Engineer: A methionine in a loop, flanked by a lysine and a histidine, is the most distinctive residue of this site on a tetratricopeptide repeat protein.

The target sequence is: MDIFTTVEEKYLQAVEELNWGELPKAHQYFNELIAFDPEYARAYYHLGNFNHYHFKNYQSAGYYYKRCIEIDSDFPEVYEPYLKLVITLKMHKLVKQVATQALSVPGVCEANIYESLGLYAERQQDFKLAENYFKKAEMFNSIPDMQLVFKEHQNRVKSKINSTKTMIYDLLA

The starting minibinder, our first baseline, is: MSALELAEDLLARYPNNPQVHYIYESVKEMESSSGPDSEETDDDMRRVRRSIDELARKLEAQER

Here is the predicted structure of the unmutated complex.
């Protein structure tokens, strides 16, 4: 373990403000950190989150998340918020690219990635694809409380599939 | 001005800025993904244009 580094001390100050202090000060410290060390991936992840969830500056959020990935493509925490961002922006090609990369990174929560893809497919009214993604989310889930959530997603889209079949023709009655 | 027109103008003015390149490519991707059925809220597109304007103002201030 390093005894002391200027970069690590600046990071700890930023996280302290983020968790227990003032959000504007935390944001300032993360900006100072990347000015000092432009290759500190975790700072870009946090700046991405600030822009995504606090400032609603989605283009800046995307830039910071991409910088995080460029520096460390095995940074697992960045992929879920980046995927949610590009889904929000309806960037279909990038949704596929980010999800594919996320699923190849150790430490990424696959269940959450597949849930996001399922919700996106459902929004696009591709209910069969959504069902398949929600089944994968359940398959990769390791959290017992979430099992019901993924099952409810599946049931909801299965109902939508059946409603479509009933409207077109009723040969199974 | 459209979000793409704003991004194109910014890229022409700052062709070597990595953030400007990212914004241009992301706006281009958004427009290529927009079909007749992909109606975005005016709120989403307003946020995109605001992001471009904010970066433009930041870069202009840095020139002084």

Analyst: All structures and outcomes here are computed, not measured. The starting binder has no reliable placement on the target, so its contacts are unknown.

Engineer: What about Met30 to Ala, in the binder's second helix?

Analyst: It is computed to be unfavorable. The placement stays uncertain, so contacts offer no explanation.

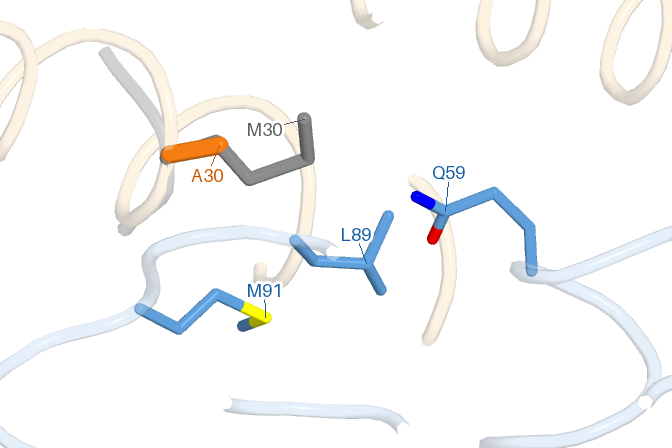
Met30 to Ala with target Gln59, Leu89 and Met91; the old side chain is gray, the new orange and the target's residues blue. The close-ups each come from a single predicted structure, whose polar contacts are dashed; the text goes by what most predictions agree on, which may be fewer bonds.

Engineer: And Ser33 to Asp, further along that helix?

Analyst: The added negative charge is predicted to be tolerated, with no real gain and no settled pose.

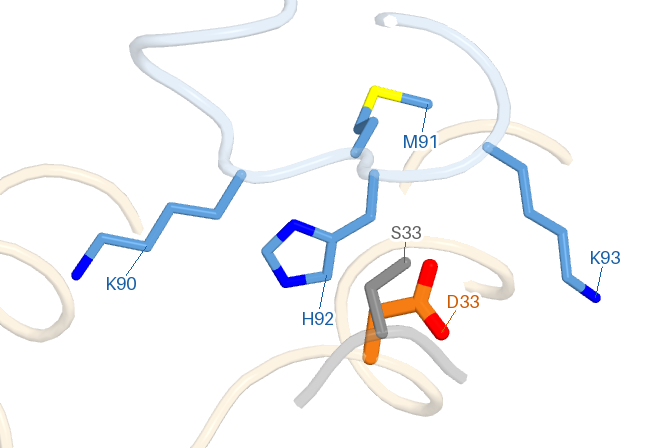
Ser33 to Asp with target Lys90, Met91, His92 and Lys93.

Engineer: How does Glu29 to Trp fare, in the same helix?

Analyst: The model predicts weaker binding. An acid gives way to a bulky aromatic, but no dependable contacts show which change matters.

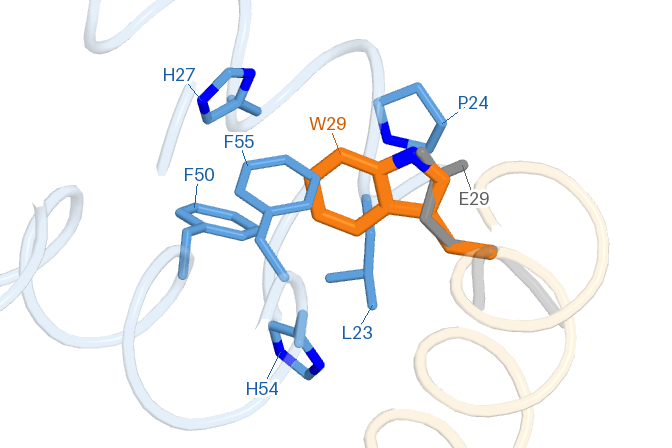
Glu29 to Trp, the old binder overlaid on the new pose, with target His27, Phe50, His54 and Phe55.

Engineer: What about Ser26 to Thr, a turn earlier?

Analyst: It is computed to be neutral, so the baseline stays. Thr26 hydrogen-bonds to target Gln59 and rests against target Met91, as suits a hydroxyl paired with a methyl, yet this brings no clear gain.

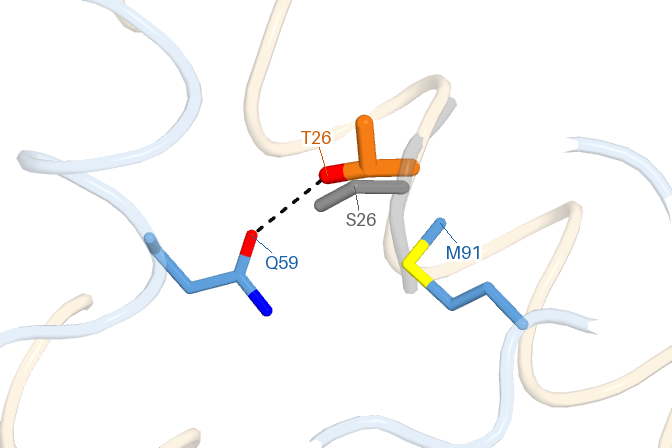
Ser26 to Thr with target Gln59 and Met91.

Engineer: And Glu29 to Tyr?

Analyst: This aromatic is predicted to be damaging too, and the binder's position remains unresolved.

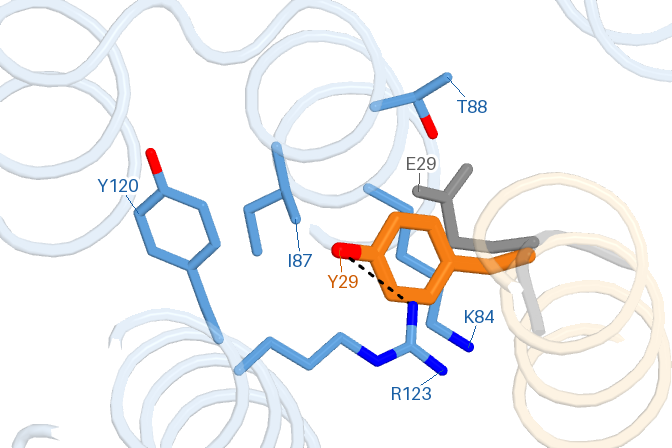
Glu29 to Tyr, the old binder overlaid on the new pose, with target Lys84, Ile87, Thr88, Tyr120 and Arg123.

Engineer: Suppose the charge flips, with Glu29 to Arg?

Analyst: That is computed to be unfavorable. The lysine-rich site might repel arginine, but without a trustworthy pose that is a guess.

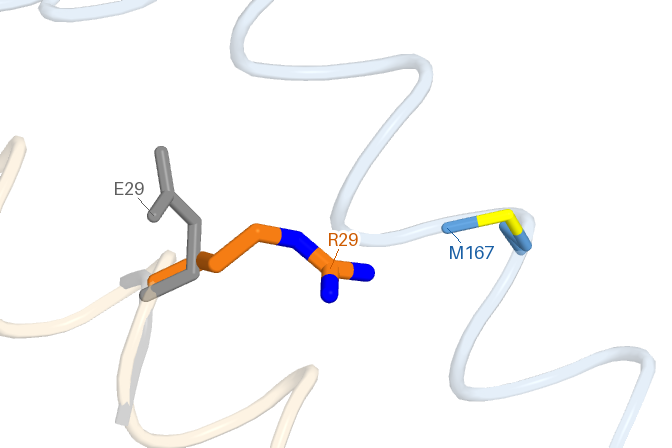
Glu29 to Arg, the old binder overlaid on the new pose, with target Met167.

Engineer: What does Glu29 to Asn do?

Analyst: It is predicted to weaken binding, again without a clear pose. Asparagine is small, so bulk alone cannot explain the losses here.

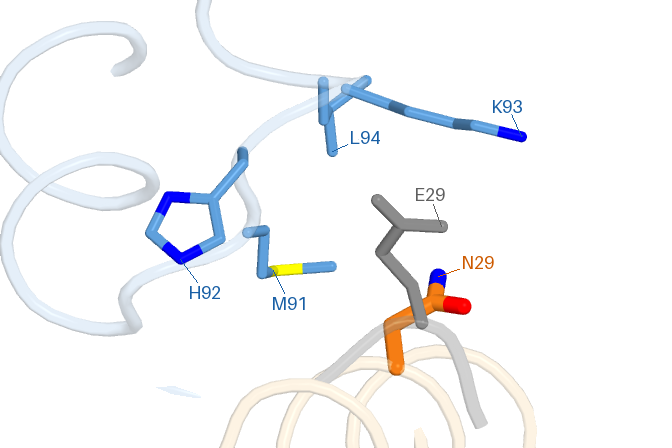
Glu29 to Asn with target Met91, His92, Lys93 and Leu94.

Engineer: And Ser26 to His?

Analyst: The ring is predicted to be damaging, and the placement is unreliable. Since threonine is tolerated, room may be limited.

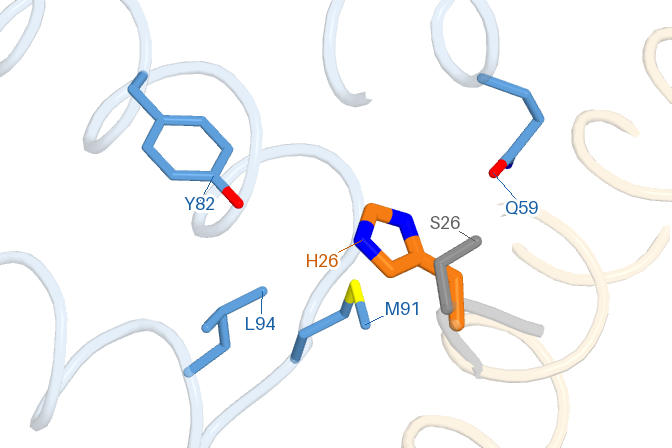
Ser26 to His with target Gln59, Tyr82, Met91 and Leu94.

Engineer: How about Glu29 to Asp?

Analyst: The shorter acid is predicted to be tolerated, though the pose stays unsettled. The contrast with asparagine suggests that negative charge helps on this baseline.

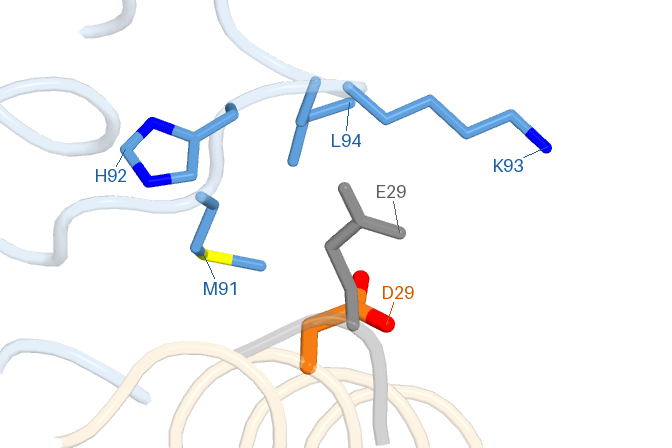
Glu29 to Asp with target Met91, His92, Lys93 and Leu94.

Engineer: In the binder's third helix, what about Val48 to Tyr?

Analyst: It is computed to be unfavorable. Tyrosine may be too large, though no reliable structure shows a clash.

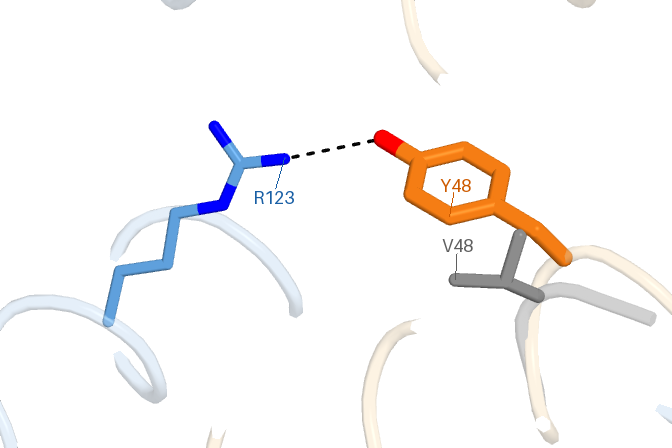
Val48 to Tyr, the old binder overlaid on the new pose, with target Arg123.

Engineer: And Ser51 to Ile, a turn further on?

Analyst: Predicted binding weakens. A small hydroxyl becomes a branched hydrocarbon, but the uncertain pose leaves the cause open.

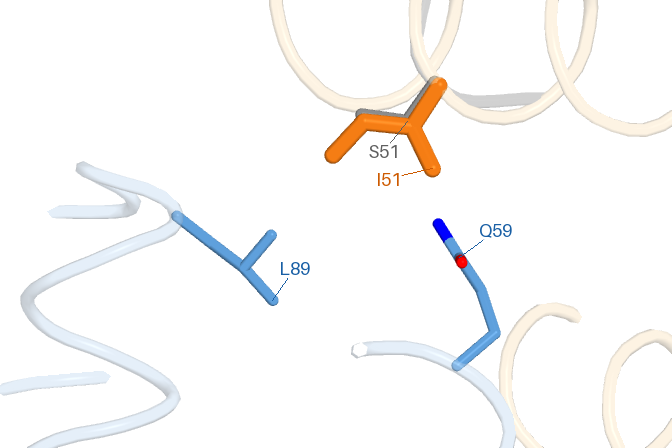
Ser51 to Ile, the old binder overlaid on the new pose, with target Gln59 and Leu89.

Engineer: What about Ile23 to Val, in the second helix?

Analyst: This is predicted to be advantageous and becomes the baseline. The binder now has a credible pose, with Val23 grazing target Gln59. So light a contact explains little; perhaps the shorter side chain lets the helix settle.

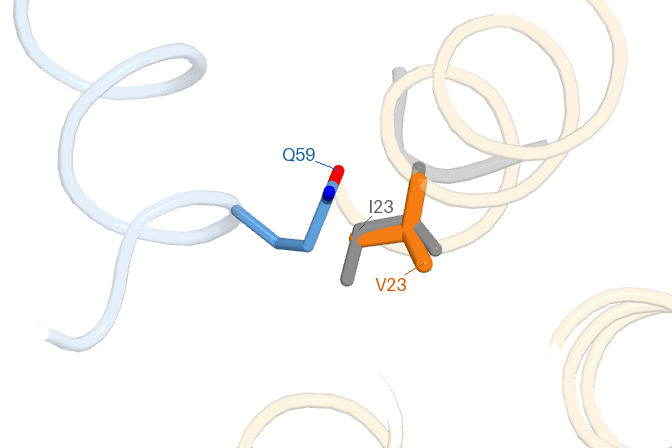
Ile23 to Val with target Gln59.

Engineer: Then Asp44 to Leu, in the third helix?

Analyst: Asp44 only brushes target Tyr58 and Thr88. The substitution is predicted to strengthen binding greatly and is carried forward. Leu44 nestles against target Tyr58 and Leu89, while binder Thr41 gains a hydrogen bond to target Lys90. Leucine probably suits this nonpolar patch, where an acid would shed water with little compensation.

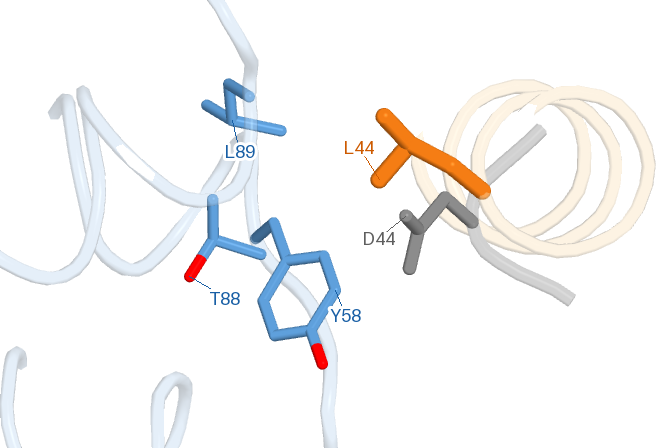
Asp44 to Leu with target Tyr58, Thr88 and Leu89.

Engineer: What does Glu29 to Ser do on this baseline?

Analyst: Glu29 lies against target Met91 and hydrogen-bonds to the backbone of target Leu94. The substitution is computed to be neutral, so glutamate stays. Ser29 just skims Met91, while binder Leu44 gains contact with target Lys90, possibly compensating. An acid seems dispensable in this setting.

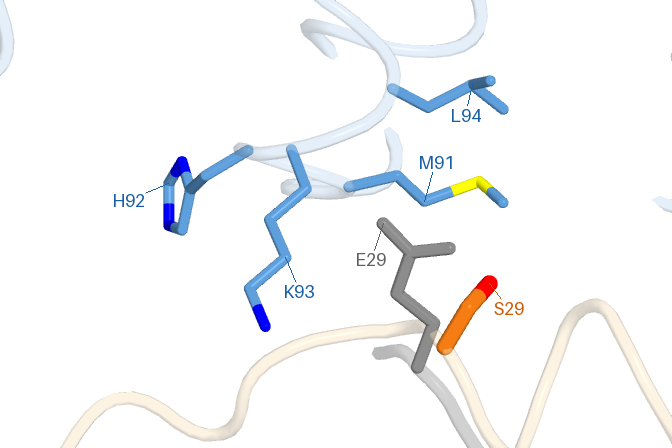
Glu29 to Ser with target Met91, His92, Lys93 and Leu94.

Engineer: And Arg47 to Lys, in the third helix?

Analyst: Arg47 leans on target Lys56 and Tyr58. Lysine is predicted to be tolerated but is not kept. It retains only the Tyr58 contact, and binder Glu29 loses its bond to the target Leu94 backbone. Either long side chain can apparently cover the tyrosine.

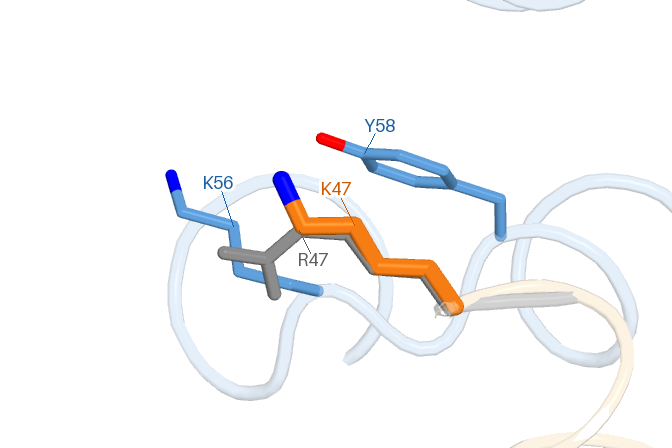
Arg47 to Lys with target Lys56 and Tyr58.

Engineer: How about Pro18 to His, early in the second helix?

Analyst: Pro18 makes glancing contact with target Tyr63. Predicted binding is essentially unchanged, and proline stays. His18 touches Tyr63 just as lightly, suggesting a peripheral position.

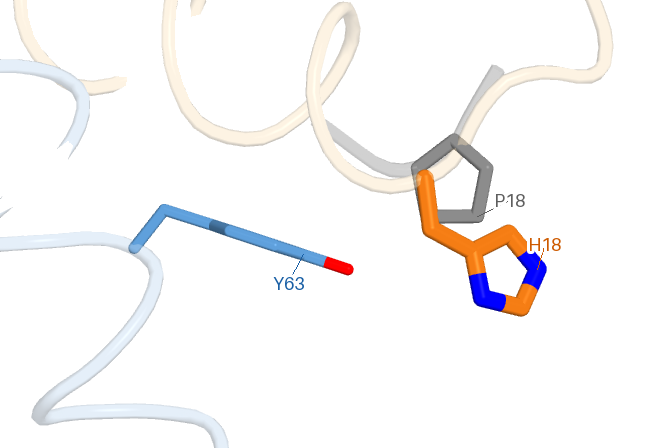
Pro18 to His with target Tyr63.

Engineer: And Val48 to Ala?

Analyst: Val48 sits against target Gln59. The substitution is computed to be favorable and is kept. Ala48 hardly reaches Gln59, but binder Tyr22 gains a hydrogen bond to target Tyr82, and binder Glu29 adds bonds to the backbone of target His92 and Lys93. Binder Met30, Leu44 and Ser51 lose their packing with target Met91, Leu89 and Gln59, respectively. Less bulk probably lets the binder shift into better hydrogen-bonding geometry, which also fits tyrosine's poor showing.

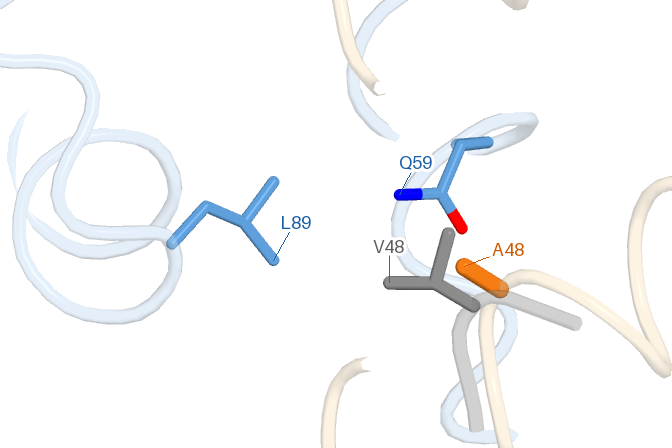
Val48 to Ala with target Gln59 and Leu89.

Engineer: Which design is best overall?

Analyst: The one combining Ile23 to Val, Asp44 to Leu and Val48 to Ala. It has a confidently modelled interface and is predicted to bind far better than the start.

Its sequence is: MSALELAEDLLARYPNNPQVHYVYESVKEMESSSGPDSEETDDLMRRARRSIDELARKLEAQER

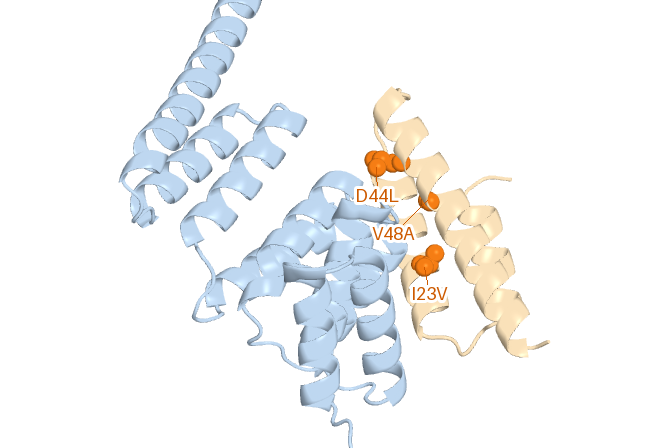
The whole final complex, target pale blue and binder pale orange, with side chains that differ from the start as orange spheres.

Engineer: What does this target want from a binder?

Analyst: The predictions favor a hydrophobic leucine at binder position 44, finally against target Tyr58 and Thr88, with a long arginine or lysine at 47 also covering Tyr58. Near target Gln59, they favor compact residues: valine at 23 and alanine at 48.

In the second helix, binder Gln19 and Tyr22 lie against target Tyr63, with Tyr22 also bonding to target Tyr82, and binder Met30 meets target Leu89. Binder Glu29 and Ser33 hydrogen-bond to the target backbone from Lys90 to Leu94, although serine at 29 is tolerated on an earlier baseline.

In the third helix, binder Glu40 forms salt bridges with target Lys90 and Arg123, binder Thr41 bonds to Lys90, and binder Ser51 and Glu54 bond to target Asn57. Many of these supporting roles rest on modelled contacts alone.

The predictions disfavor aspartate at binder position 44. Less certainly, because the poses are unreliable, they also disfavor aromatics, arginine or asparagine at 29, histidine at 26, alanine at 30, tyrosine at 48 and isoleucine at 51.